Engineer: The target is the bacterial large ribosomal subunit protein uL29: MADNGINETPTSELLIQLEENEEALQNLIFQKSMQQLEDLSQIKKVKKKISRIKTIIHEKELNIEMESDN

The starting design is an 85-residue minibinder: SRRRRRRIRRNLRKARKIGRRFMRQAKSVDQLRRVRRTAYDRLPDLEEEVAEADDDDDDDILREIRAVRREFDELFEEILRRLRQ

A model of the two together, with the target as the first chain:
């Protein structure tokens, strides 16, 4: 499969990063609810990071399945 | 499954920790109400994940979720009293 930046980070580490970013997103949402979030773009940035991590995990799962079919 | 239950409990602990932290940071009744509502909205998502699990241990998790909800209500009352002083 094409090399699209899926690399040396193992899936278990990506899952940890996903959890940390989801927690960070929750903190930002709470800060917004308290009117303490000055930079609302941080919510968008964390959401994009979460989406990228999920995509990488999904692509790694597909690559594993393709290798098993060999 | 055991992995799903472990994830649900971990997420419940995070929701509790974060919700309590922000309730303590509230400086007005309006902020306190917004924080509690935000925390409260996250609990139904966890209850839905429990309902997808077909396991007898689900009663314990539901009990834990209700306990966190009660804890939020108690903390809300405590902080409300402090803000009104």
């Amino acid at each position: 499969m094409a090399d699209n930046g899926i690399n040396e980070t193992p899936t278990s580490e990506l899952l940890i990063q996903l959890e940390e970013n989801e927690e960070a997103l929750q903190n930002l949402i709470f800060q917004k609810s308290m009117q303490q979030l000055e930079d609302l773009s941080q919510i968008k940035k964390v959401k994009k990071k979460i989406s990228r991590i999920k995509t990488i995990i999904h692509e790694k799962e597909l690559n594993i399945e393709m290798e098993s079919d060999n | 499954s055991r992995r799903r239950r472990r994830r649900i409990r971990r997420n419940l602990r995070k929701a509790r920790k974060i919700g309590r932290r922000f309730m303590r940071q509230a400086k007005s009744v309006d902020q306190l109400r917004r924080v509690r509502r935000t925390a409260y909205d996250r609990l139904p998502d966890l209850e839905e994940e429990v309902a997808e699990a077909d396991d007898d241990d689900d009663d314990d998790i539901l009990r834990e979720i209700r306990a966190v909800r009660r804890e939020f209500d108690e903390l809300f009352e405590e902080i409300l009293r402090r803000l009104r002083q």

How does it sit on the target?

Analyst: The predictions give this helical binder no reliable placement. All structures and binding changes here are computed, with none measured experimentally. Each candidate is made from and compared with the template, meaning the best design so far, which at first is the starting design.

Engineer: Do F22M and Q25L, both in the binder's first helix, make it less effective at binding?

Analyst: Yes, it is predicted to be less effective. An aromatic ring becomes a flexible methionine, and a polar amide becomes hydrophobic. Neither version docks convincingly, so contacts cannot explain the drop.

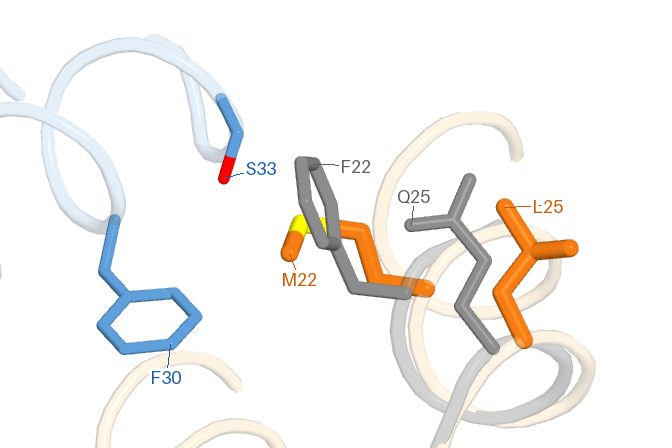
F22M and Q25L near target F30 and S33, with the old binder laid onto the new pose, old side chains gray, new ones orange and target residues blue. Each close-up shows one of several predicted models, with close polar atoms joined by dashes; some don't hold up in repeat predictions, and the text doesn't count them.

Engineer: Is it true that Q25E, with T38G in the second helix, would leave binding unaffected?

Analyst: No, predicted binding drops, and the placement stays uncertain. Glutamate adds a negative charge, while glycine removes a side chain and may loosen the helix. Either mutation could be responsible.

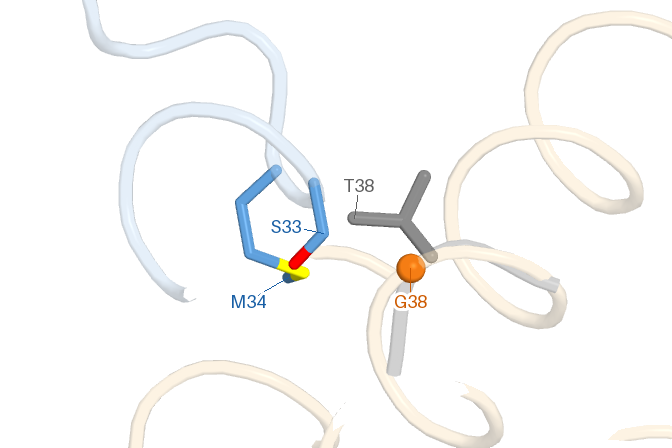
T38G near target S33 and M34, with the old binder laid onto the new pose.

Engineer: Up, down or flat: how do K14F in the first helix and R34S in the second affect binding?

Analyst: About flat, as modelled. Exchanging these positive side chains for an aromatic ring and a small hydroxyl group produces no dependable interface, and the template stays.

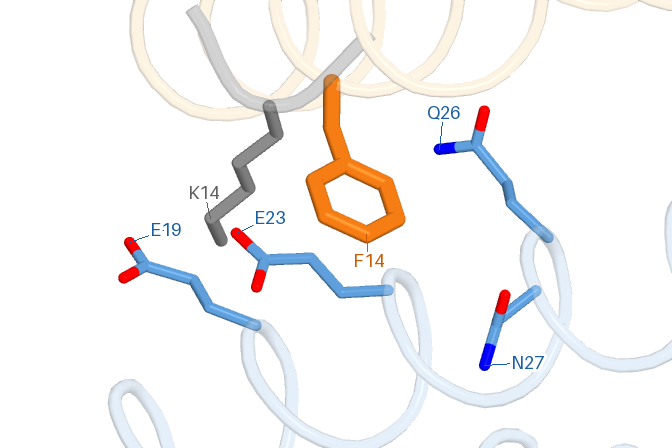
K14F with target E19, E23, Q26 and N27.

Engineer: Is the candidate with R34M and R42H, both in the second helix, a stronger binder?

Analyst: No, it is expected to bind about as well. Methionine and a mostly neutral histidine reduce the positive charge, but the binder still has no settled position. Neither mutation is kept.

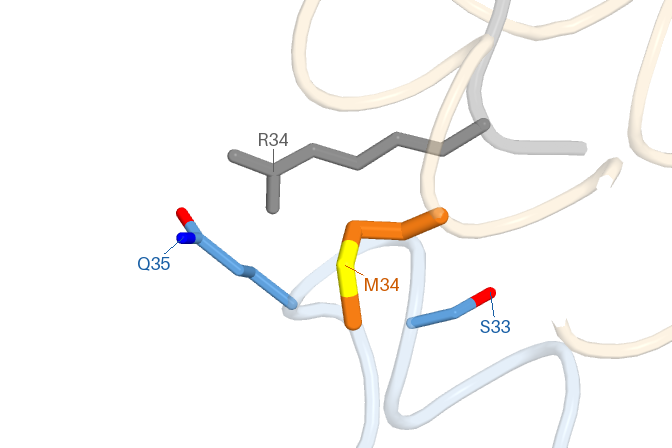
R34M with target S33 and Q35.

Engineer: Do I18V in the first helix and R34G in the second render the binder less effective?

Analyst: Yes, computed binding is weaker. Valine offers less hydrophobic surface than isoleucine, and glycine tends to destabilize helices. Without a trustworthy pose, these remain possible causes only.

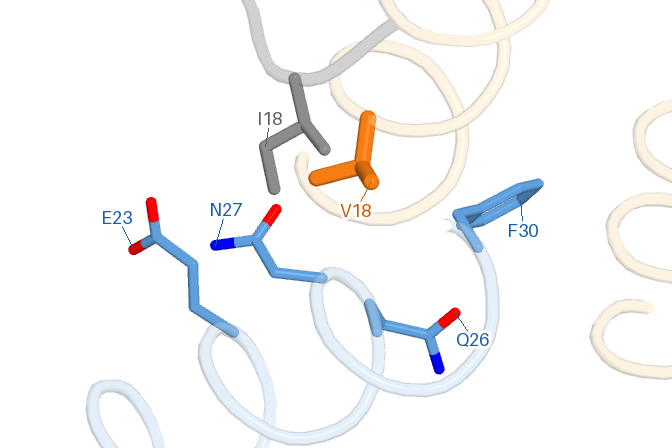
I18V with target E23, Q26, N27 and F30.

Engineer: Would F22L, with Q31K in the second helix, leave binding unchanged?

Analyst: No, binding is predicted to fall. Leucine keeps position 22 hydrophobic but gives up the ring, and lysine adds charge at 31. The docking is too uncertain to tie the loss to a contact.

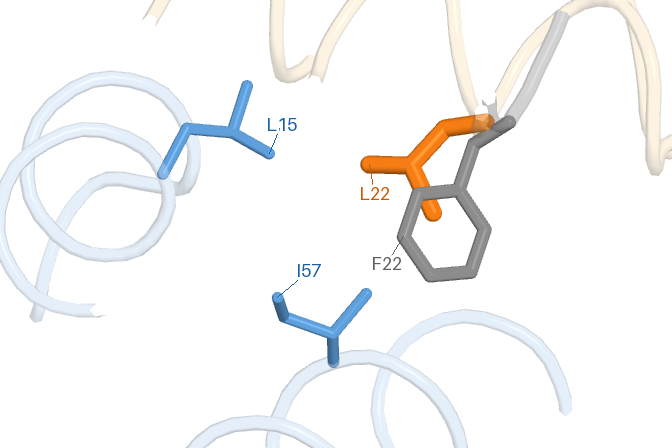
F22L near target L15 and I57, with the old binder overlaid on the new pose.

Engineer: Up, down or flat for Q25V with T38I?

Analyst: Down, by prediction. A polar residue in each helix becomes a branched hydrophobic one, yet no clear binding arrangement emerges to show why it does worse.

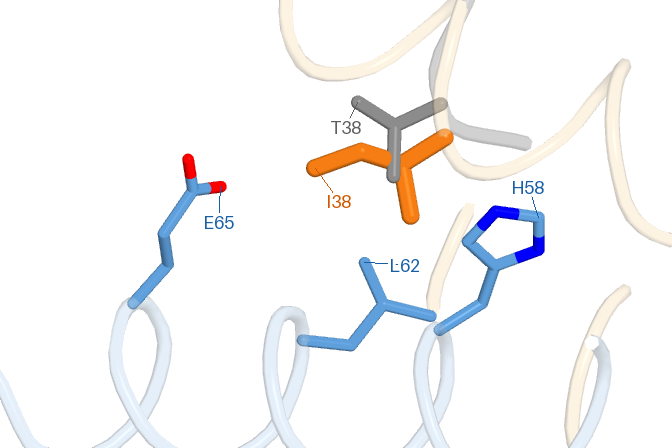
T38I near target H58, L62 and E65, with the old binder overlaid on the new pose.

Engineer: Do R21Y in the first helix and A39L in the second make a stronger binder?

Analyst: No, a weaker one in the model. Tyrosine replaces a charge with a ring, and leucine adds bulk. The placement is again unresolved, so the starting design remains the template.

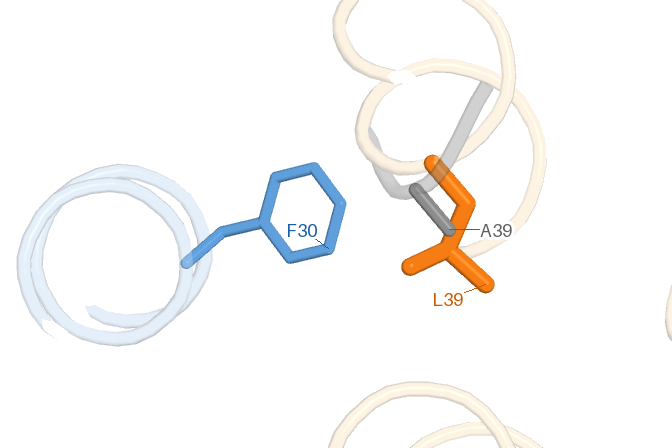
A39L near target F30, with the old binder laid onto the new pose.

Engineer: Does R3W in the first helix, together with R42L, make the binder less effective?

Analyst: No, it is predicted to be far more effective, and it now adopts a well-defined pose. Binder W3 rests against target L15, I57 and E61 and hydrogen bonds to E61. Binder L42 lies against target F30.

Tryptophan can cover hydrophobic surface while donating a hydrogen bond from its ring nitrogen, and leucine suits an aromatic neighbor. They plausibly anchor separate patches, though their contributions cannot be told apart. This candidate becomes the template.

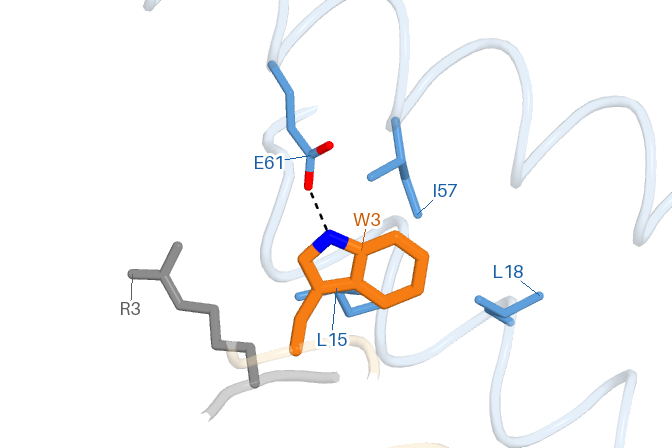
R3W with target L15, L18, I57 and E61, with the old binder laid onto the new pose.

Engineer: Is it true that S1N, at the binder's tip, and A15D, in its first helix, would leave binding unaffected?

Analyst: No, modelled binding drops. Position 1 has no consistent target contact in either form. Binder A15 makes a backbone hydrogen bond to target Q26, whereas D15 only grazes Q26 and F30, and binder N11 loses its packing against target E22.

New hydrogen bonds from binder R21 to target N27 and binder R34 to target Q35 apparently do not compensate. A carboxylate may be poorly suited to a spot so near the target's F30 ring.

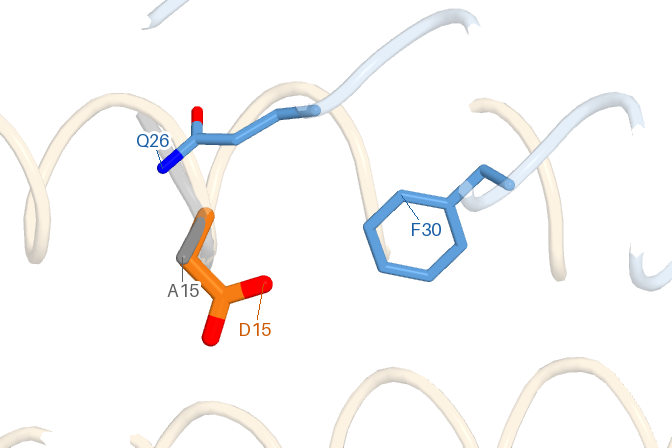
A15D with target Q26 and F30.

Engineer: Up, down or flat: what happens with A26Q, in the loop after the first helix, plus Q31G?

Analyst: Far down in the predictions, and the defined pose is lost. In the template, binder A26 brushes target M34, and binder Q31 sits against it. A larger loop residue could crowd this area, while glycine removes the packing side chain and may fray the second helix. The pair leaves open which matters more.

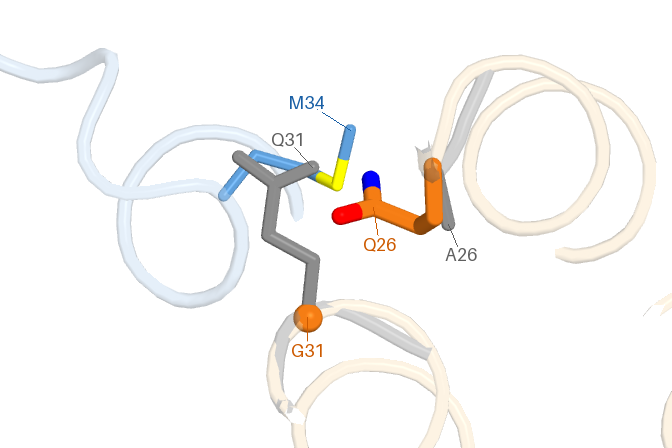
A26Q and Q31G near target M34, with the candidate laid onto the earlier design's pose.

Engineer: Is the candidate with L12V, in the first helix, and R34S a stronger binder?

Analyst: Yes, it is predicted to be stronger. Position 12 makes no lasting contact before or after. Binder R34 leans on target S33, and serine preserves that contact while adding a hydrogen bond to the S33 backbone. Binder R21 also gains a hydrogen bond to target N27.

The short hydroxyl side chain seems suited to this close approach, although L12V may contribute indirectly. R34S brings no gain alongside K14F in the starting design, so any benefit may depend on an established pose. Both mutations enter the template.

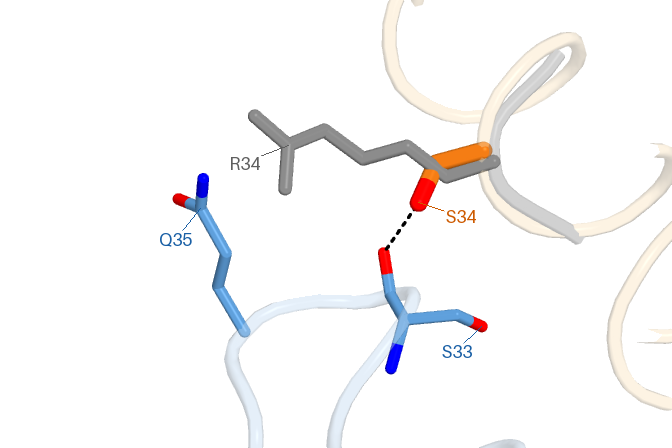
R34S with target S33 and Q35.

Engineer: Do K14Y and the second-helix mutation P44D render the binder less effective?

Analyst: No, more effective, as computed. Binder K14 contacts target E23 and forms a salt bridge with it. Y14 gives up the charge pairing, but lies against target E23 and Q26 and hydrogen bonds to N27. Binder R21 loses its own bond to N27, while binder L42 gains contact with target I29.

Tyrosine's broad ring and polar tip appear to suit this polar stretch. Position 44 stays off the interface, but replacing a helical proline could improve the helix, so the credit may be shared. This is the new template.

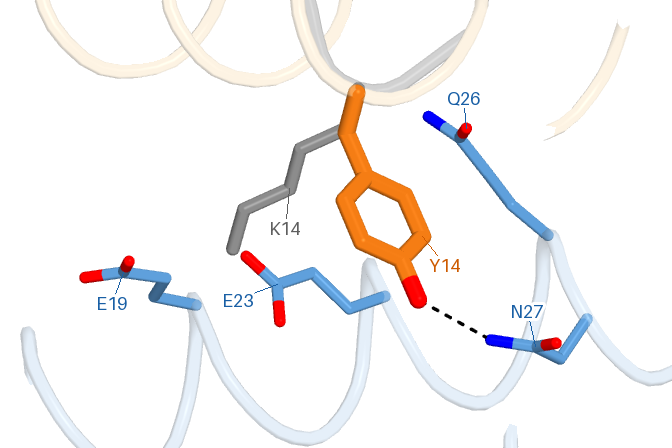
K14Y with target E19, E23, Q26 and N27.

Engineer: Would A15M, with V35A in the second helix, leave binding as it is?

Analyst: No, expected binding falls. Binder V35 fits against target F30 and M34, whereas alanine only skims them and S33. M15 presses on target Q26 and F30 in place of alanine's backbone hydrogen bond. Binder I18 gains contact with Q26, but binder N11 loses its backbone hydrogen bond to that residue, and L42 loses its packing there.

Alanine may leave a gap, and methionine may disturb the fit around Q26. The template stays.

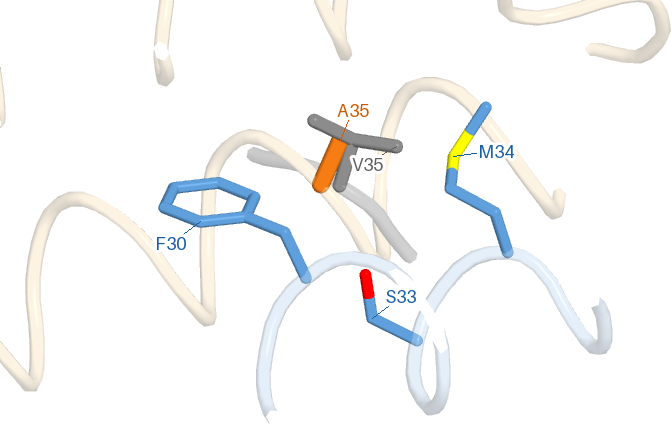
V35A with target F30, S33 and M34.

Engineer: Up, down or flat for Y14N with A15H?

Analyst: Down, according to the model. Binder N14 scarcely reaches target E23 and Q26 and lacks tyrosine's hydrogen bond to N27. H15 keeps the backbone bond to target Q26 and adds packing against F30, yet binder N11 and L42 again lose their Q26 interactions.

Those losses accompany both methionine and histidine at 15, which suggests that bulk there disturbs its neighbors, though neither mutation appears alone.

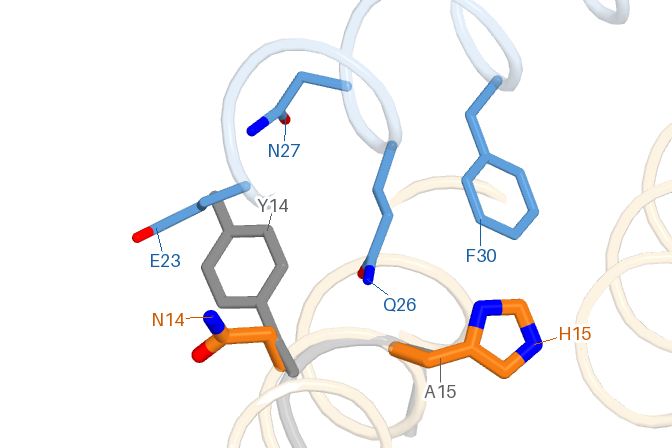
Y14N and A15H with target E23, Q26, N27 and F30.

Engineer: Is the W3L and F22Q candidate a stronger binder?

Analyst: No, it is predicted to be weaker. In the template, binder W3 covers target L15, L18, I57 and E61 and hydrogen bonds to E61. Leucine holds none of these contacts steadily. Binder F22 spans target F30, Q31 and M34, while glutamine retains only F30.

Binder R4 also loses its salt bridge to target E61, and L42 its contact with target I29, although Y14 gains packing on target N27. Both rings probably supply reach and surface that their replacements lack.

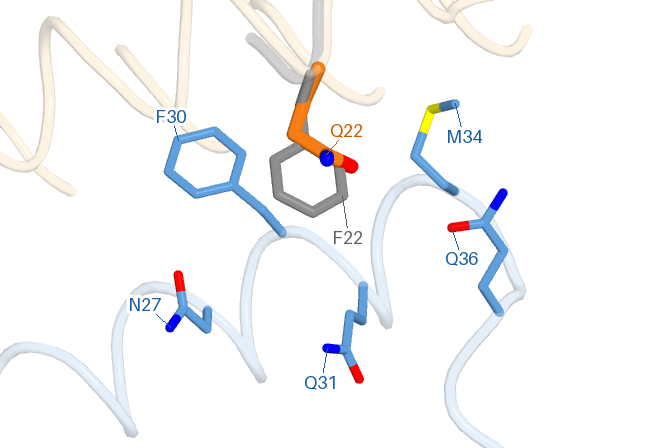
F22Q with target N27, F30, Q31, M34 and Q36.

Engineer: Do S34Y and T38I make the binder less effective?

Analyst: Yes, less effective in the prediction. Binder Y34 still touches target S33 but lacks serine's hydrogen bond to its backbone. Binder T38 meets target I29, F30 and S33, whereas isoleucine meets only F30, and binder L42 loses I29. Small polar side chains may let the second helix settle closer here. Neither mutation is kept.

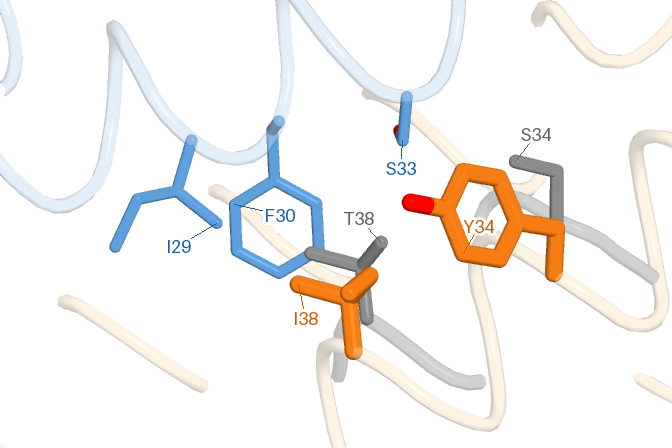
T38I and S34Y with target I29, F30 and S33.

Engineer: Which design comes out best overall?

Analyst: The template carrying R3W, L12V, K14Y, R34S, R42L and P44D. It has a confidently modelled interface and far better predicted binding than the start. Its sequence is: SRWRRRRIRRNVRYARKIGRRFMRQAKSVDQLRSVRRTAYDLLDDLEEEVAEADDDDDDDILREIRAVRREFDELFEEILRRLRQ

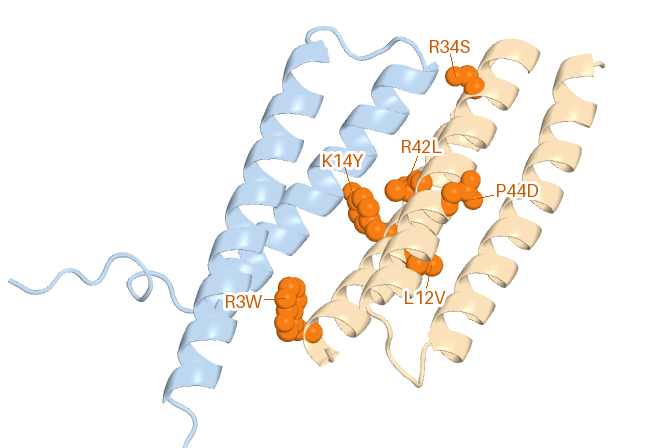
The whole final complex, with the target pale blue, the binder pale orange and side chains that differ from the start as orange spheres.

Engineer: What does this target want from a binder?

Analyst: The predictions favor covering two hydrophobic patches and matching the polar stretch between them. One patch, target L15, L18 and I57, takes a large aromatic at binder position 3, with W3 and R4 also engaging target E61. The other centers on target F30, surrounded by binder I18, F22, V35, T38, A39 and L42. It extends to target M34, which binder F22, Q31 and V35 cover.

Between the patches, binder R7 and R10 form salt bridges with target E22 and E19 respectively, although R7 also lies near the like charge of target K54. Binder N11 hydrogen bonds to target E22 and Q26, and Y14 supplies a ring and a hydrogen bond to target N27. Where the chains approach closely, the predictions favor small binder residues: alanine at 15, serine at 34 and threonine at 38.

They disfavor bulk or negative charge at 15, smaller side chains at 3, 14, 22 and 35, large ones at 34 and 38, and glycine in the second helix. Because the mutations come in pairs, each single-position preference remains an inference.